The target is a C_GCAxxG_C_C family protein from a Clostridiaceae bacterium. Its binding site is a mostly helical surface, where hydrophobic side chains lie among polar and charged ones.

Target sequence: MDREIDTSKHAEMAGKIFEQGYNCSQAVLLAFCNITGLDWETAAKLASSFGGGMGSMGEVCGAVTGAFMVLGLLYGNPDPADKEAKAEHSRRIFNYALSFQAENGSLLCRELLQLPEQETKPAQINKSLSALEVMPCTLLVKRAAALVDSFIEGYNG

Starting minibinder, 63 residues: QDAEEAELLRDIDELEKMTDLEEAERFMNYIFDKPKALGIKDSRFRAKVDGRVFSIVFEKMSQ

Backbone model:
């Protein structure tokens, strides 16, 4: 039972955005615009690169890359000389990825869609996403957004 | 094109006035279908509409 999804407004919003036709990465990143302050058009363009597991390669799930961008905007280290902040954020991203993987079984789009390794061409990824996009990807997007909320200190909305 | 865009902007104003979330969500979907039905091809305008509509709905979810 995904009780965290039911209490996360960002998860609900990410699901709505995904169902409008945005890719998984766009859906998660855009859902958090209210707290990242990134404008809609910039966020949509930035995240457009990560659909279909990074340009339809079936690699890292778009919901995960979208979450990484949210966490980067909120907690990321802009100063290369600040080694402590760099290490802290890398640990944050590592822990997010581990949690998502534990919940869903993989970080990779092709594995989450249960595609044979021989079907890793962009055309096959796009075809599978079109056939499956309503149920499994909507759930993954919602889970990714709810997990981001659990990583945001003090956030209850 | 300008008349069609003005219609969508009025629809957004109407959405913002709604107080019932379920009604607002149905109206949101109505707005999302309009650019295609009205032949609006300006992708930047369509993105602006989407961003504004989702922002309004998010605010209503927070009430």

All structures and outcomes here are computed, and none has been confirmed by experiment. Initially, binder helix 3 lays D50, F54, V57, F58 and M61 across a patch that includes target M13, I17, Y22 and W40, while helix 2 meets target K16 and Q20. Every replacement is made in the binder.

## Candidate 1: positions 32 and 61

Replacing F with Y at position 32 and M with A at position 61 is predicted to impair binding severely. Binder F32 originally rests against target Q20, and M61 against target K9, E12 and M13. Alanine offers far less packing surface and tyrosine adds a hydroxyl, but the candidate cannot be placed reliably, and either could be responsible.

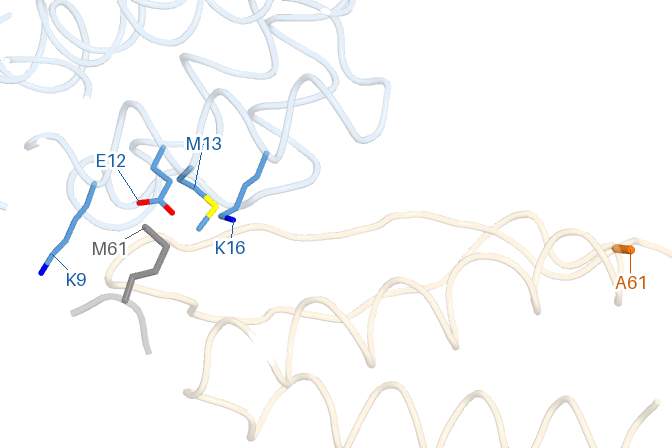
M to A at position 61, overlaid on the earlier pose, with the old side chain gray, the new one orange and target K9, E12, M13 and K16 blue. Only one of the repeated predictions is pictured each time, with dashes for its possible hydrogen bonds; only those that persist from model to model count as bonds in the text.

## Candidate 2: positions 32 and 54

With F to I at position 32 and F to M at position 54, predicted binding is weaker than for the starting design. Binder F54 lies centrally, against target M13, K16, I17, Q20 and W40. Removing both aromatic rings may loosen the packing, although no dependable pose shows this.

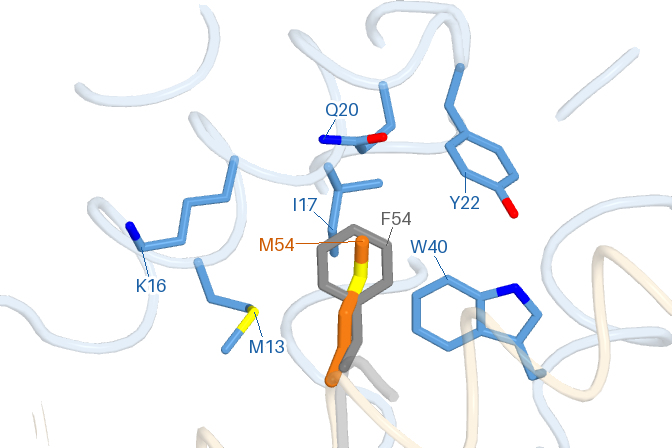
F to M at position 54, with target M13, K16, I17, Q20, Y22 and W40.

## Candidate 3: positions 35 and 58

The calculation favors P to V at position 35 with F to Y at position 58, and both enter the running best. Binder Y58 keeps the ring's packing against target K9, H10, M13 and N34 and adds hydrogen bonds to H10 and N34. Position 35 has no stable target contact before or after, but removing proline could steady helix 2, so the credit may be shared.

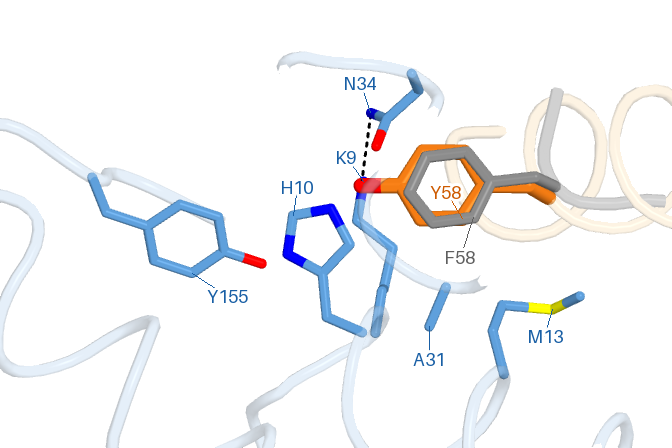
F to Y at position 58, with target K9, H10, M13 and N34.

## Candidate 4: positions 25 and 44

Computed binding goes down sharply with E to A at position 25 and R to A at position 44. In the running best, binder E25 forms a salt bridge with target K16, and binder R44 with target E41. Alanine can form neither, which may explain why no clear binding mode emerges.

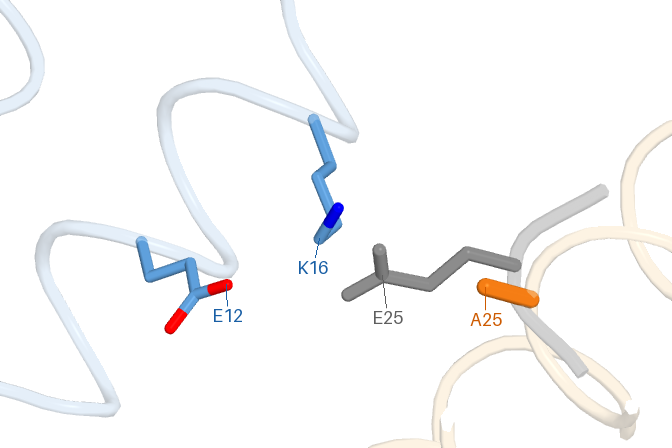
E to A at position 25, with target E12 and K16.

## Candidate 5: positions 47 and 58

A to K at position 47 with Y to M at position 58 is strongly disfavored by the calculation. Binder A47 touches target E41, so lysine might seem a suitable partner. Methionine, however, lacks the ring and hydroxyl that binder Y58 presents to target H10 and N34. That loss is a plausible cause, though the new pose is uncertain.

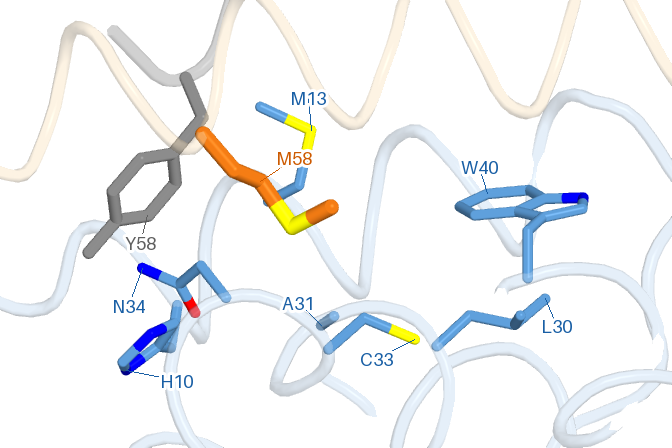
Y to M at position 58, with target H10, M13, A31 and N34.

## Candidate 6: positions 25 and 54

After E to F at position 25 and F to P at position 54, predicted binding is far weaker. The charge that pairs with target K16 disappears, as does the ring covering target M13, I17 and W40. Proline probably also distorts helix 3, and the binder finds no convincing placement.

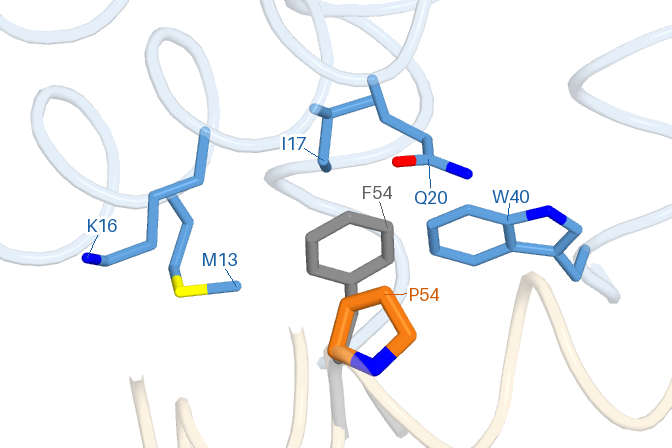
F to P at position 54, overlaid on the earlier pose, with target M13, I17 and W40.

## Candidate 7: positions 44 and 54

R to K at position 44 and F to M at position 54 are together predicted to impair binding. Lysine keeps the charge but only grazes target E41, losing the salt bridge. Binder M54 retains most of the ring's neighbours, except target Q20. Elsewhere, binder M28 gains target K16 while binder Y58 leaves target M13, so several small losses may add up.

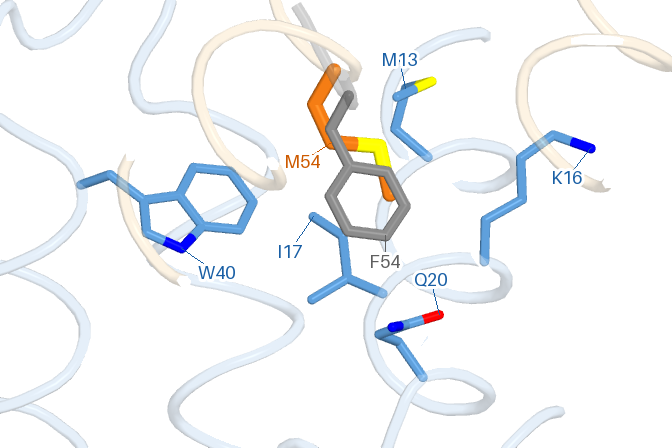
F to M at position 54, with target M13, K16, I17, Q20 and W40.

## Candidate 8: positions 16 and 50

With E to K at position 16 and D to P at position 50, computed binding falls steeply. Binder E16, in helix 1, has no lasting target contact, whereas D50 hydrogen-bonds to target Y22 and lies against target W40. Proline would remove that bond and could strain helix 3, though no reliable structure supports this inference.

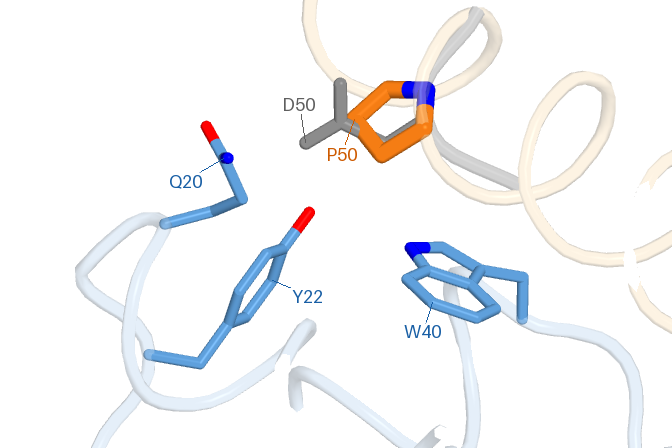
D to P at position 50, with target Q20, Y22 and W40.

## Candidate 9: positions 44 and 50

The calculation heavily disfavors R to Y at position 44 with D to G at position 50. The pose is unresolved, but tyrosine cannot supply the positive charge facing target E41, and glycine has no side chain to offer target Y22 or W40.

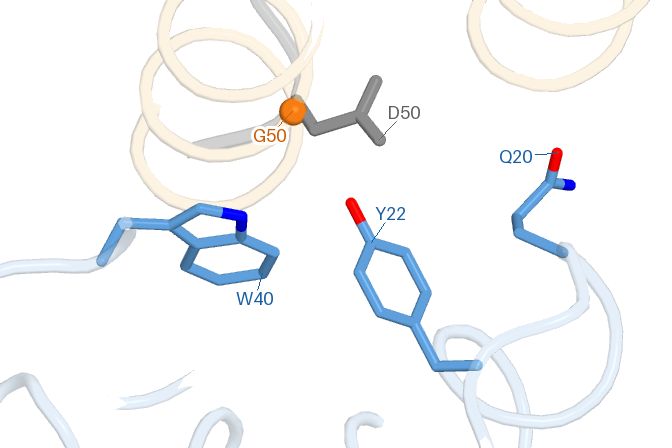
D to G at position 50, with target Q20, Y22 and W40.

## Candidate 10: positions 29 and 54

Predicted binding is stronger with N to L at position 29 and F to V at position 54, and both are carried forward. Binder L29 leans on target K16, where asparagine had no regular contact. The smaller V54 keeps target M13, I17 and W40 but gives up K16 and Q20.

Helix 2 engages further, with binder M28 meeting target M13 and K16, and binder K36 meeting target Q20. Valine may make room for this, although its effect is not isolated. In exchange, binder Y58 loses target K9 and its hydrogen bond to target H10, and binder M61 loses target E12.

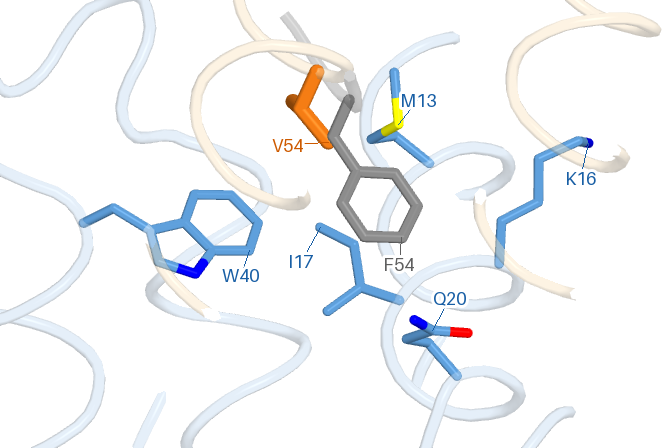
F to V at position 54, with target M13, K16, I17, Q20 and W40.

## Candidate 11: positions 32 and 36

F to L at position 32 with K to R at position 36 lowers computed binding. Leucine still reaches target Q20. Binder K36, however, hydrogen-bonds to the backbone of target E19, while arginine merely brushes target Q20 and Y22. A new hydrogen bond from binder D33 to target Q20 apparently fails to offset the losses, which include the bond from binder D50 to that same glutamine.

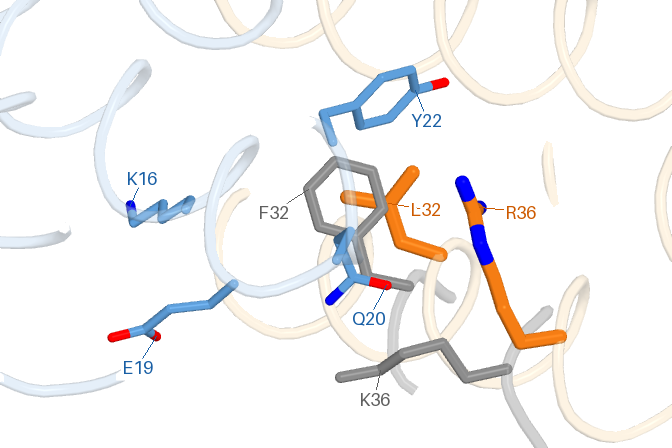
F to L at position 32 and K to R at position 36, with target K16, E19, Q20 and Y22.

## Candidate 12: positions 5 and 47

E to K at position 5 and A to S at position 47 leave predicted binding essentially unchanged, and the running best stands. Position 5 stays out of the interface. Alanine at 47 only skims target W40, and the similarly small serine only skims target Y22 and W40.

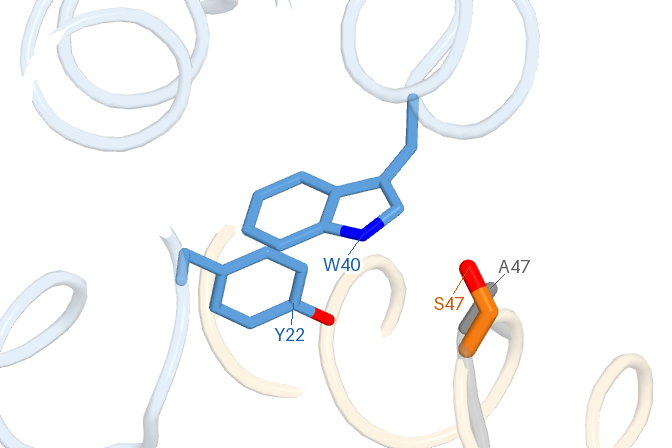
A to S at position 47, with target Y22 and W40.

## Candidate 13: positions 50 and 58

D to E at position 50 with Y to E at position 58 is predicted to impair binding greatly. The longer E50 keeps hydrogen bonds to target Q20 and Y22 but no longer packs against them or W40. Binder E58 retains target M13 and N34, bonding to the latter's backbone, but loses target H10 and A31, whose backbone now bonds to Y58 in the running best. Hydrogen bonds seem insufficient without close packing.

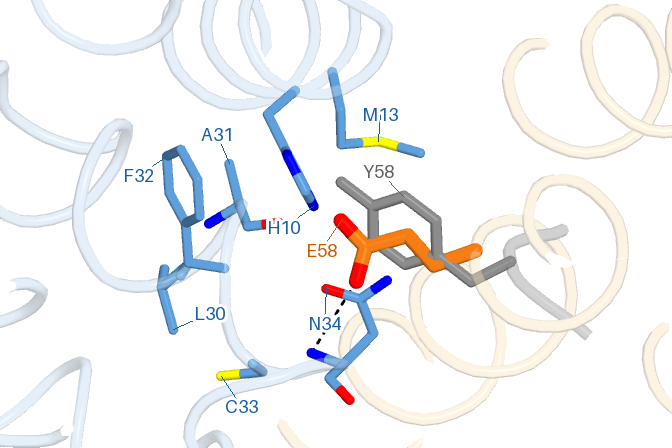
Y to E at position 58, with target H10, M13, A31 and N34.

## Candidate 14: positions 5 and 25

Computed binding goes up with E to K at position 5 and E to D at position 25, and both join the running best. By this stage binder E25 has no persistent target contact, and the shorter aspartate restores the salt bridge with target K16. D25 is the likelier cause, since binder K5 remains outside the interface and also appears in the neutral candidate 12.

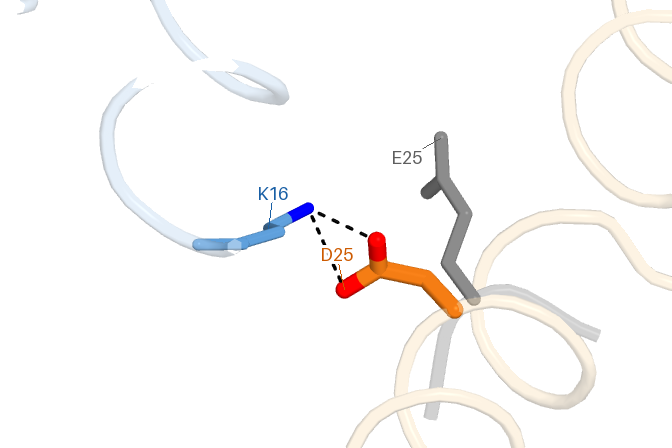
E to D at position 25, with target K16.

## Candidate 15: positions 44 and 47

With R to Y at position 44 and A to L at position 47, predicted binding is much weaker. Removing arginine avoids a like charge near target K45 but sacrifices the salt bridge with target E41. Leucine might also crowd target Y22 and W40, though the placement is too uncertain to tell.

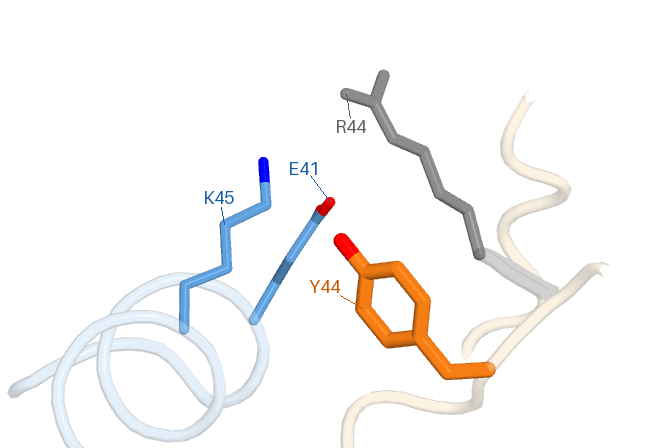
R to Y at position 44, overlaid on the earlier pose, with target E41 and K45.

## Candidate 16: positions 32 and 58

F to M at position 32 with Y to R at position 58 is strongly disfavored by the calculation. Arginine hydrogen-bonds to target H10, Y155 and the G157 backbone, but abandons tyrosine's packing against target H10, M13, A31 and C33. Binder positions 28, 29 and 32 also lose contact with target K16. The new polar contacts seem a poor exchange.

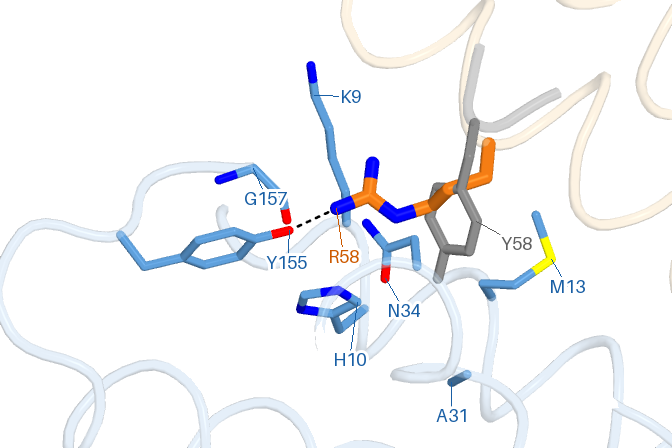
Y to R at position 58, with target H10, M13, A31, Y155 and G157.

## Candidate 17: positions 50 and 58

Computed binding drops substantially with D to A at position 50 and Y to L at position 58. Alanine keeps target W40 but loses the hydrogen bonds to target Q20 and Y22. Leucine touches target H10, M13 and N34 without reaching A31 or C33. Hydrophobic contact alone appears inadequate for this pair of positions.

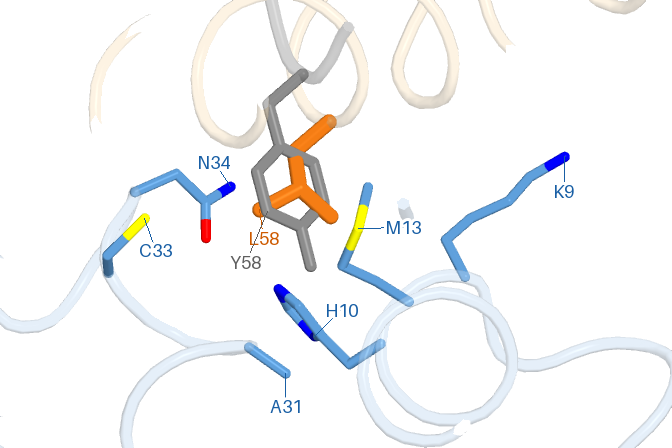
Y to L at position 58, with target H10, M13, A31, C33 and N34.

## Candidate 18: positions 25 and 54

D to E at position 25 with V to G at position 54 is predicted to impair binding severely. The first reverses the shortening associated with the restored salt bridge to target K16. Glycine removes the side chain facing target M13, I17 and W40 and may loosen helix 3. No trustworthy pose results.

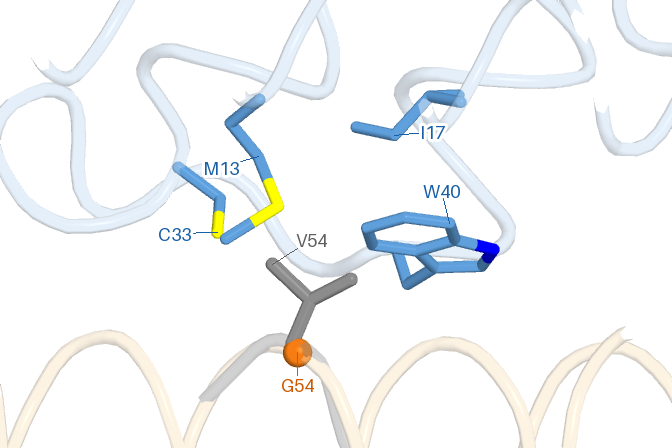
V to G at position 54, overlaid on the earlier pose, with target M13, I17, C33 and W40.

## Candidate 19: positions 47 and 54

A to R at position 47 with V to T at position 54 leaves computed binding about level, and neither is kept. Arginine gains a salt bridge with target E41. Threonine, shaped like valine but more polar, holds target M13 and W40 and loses I17. The effects may cancel, or both may be small.

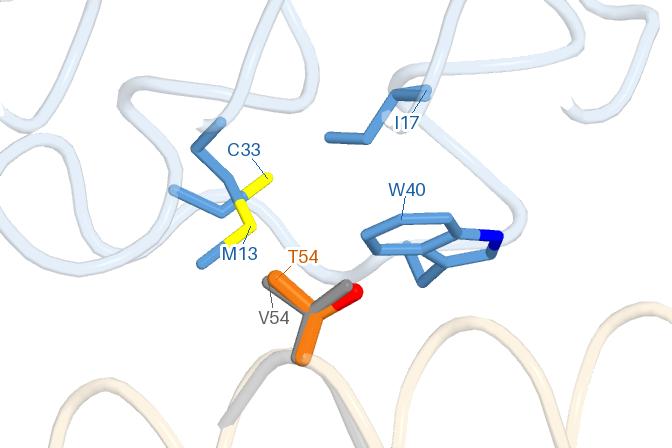
V to T at position 54, with target M13, I17, C33 and W40.

## The resulting interface

The overall best is candidate 14, whose predicted binding is far stronger than that of the starting design. It carries K5, D25, L29, V35, V54 and Y58, and its interface is modelled with confidence.

Final sequence: QDAEKAELLRDIDELEKMTDLEEADRFMLYIFDKVKALGIKDSRFRAKVDGRVVSIVYEKMSQ

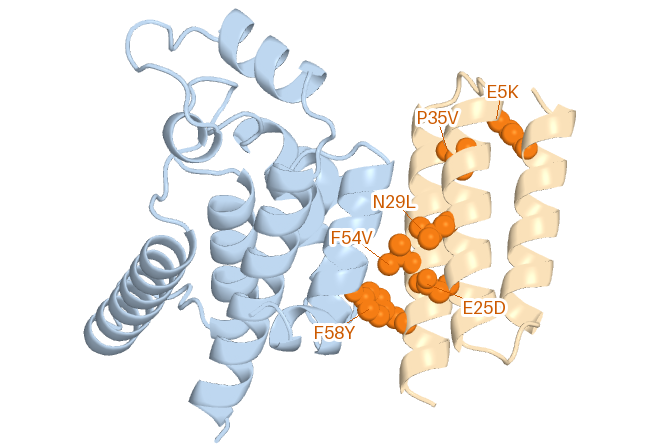
The final complex, with the target pale blue, the binder pale orange and side chains that differ from the start as orange spheres.

Because replacements come in pairs, preferences at single positions remain inferences. On binder helix 3, the predictions favor tyrosine at 58, which packs among target H10, M13, C33 and N34 and bonds to the A31 backbone. They favor a compact side chain such as valine at 54 against target M13, I17 and W40, aspartate at 50 for target Q20 and Y22, and arginine at 44 for target E41. Binder V57 and M61 add packing against target M13 and K9, respectively.

On helix 2, the favored arrangement surrounds target K16 with a short acid at 25 and hydrophobic side chains at 28, 29 and 32, while lysine at 36 reaches target E19 and Q20. Position 5 appears tolerant, as does 47 toward serine or arginine. The predictions disfavor designs that put proline or glycine at 50 or 54, give up the arginine at 44 or the aspartate at 50, or lose the aromatic ring at 32 or 58.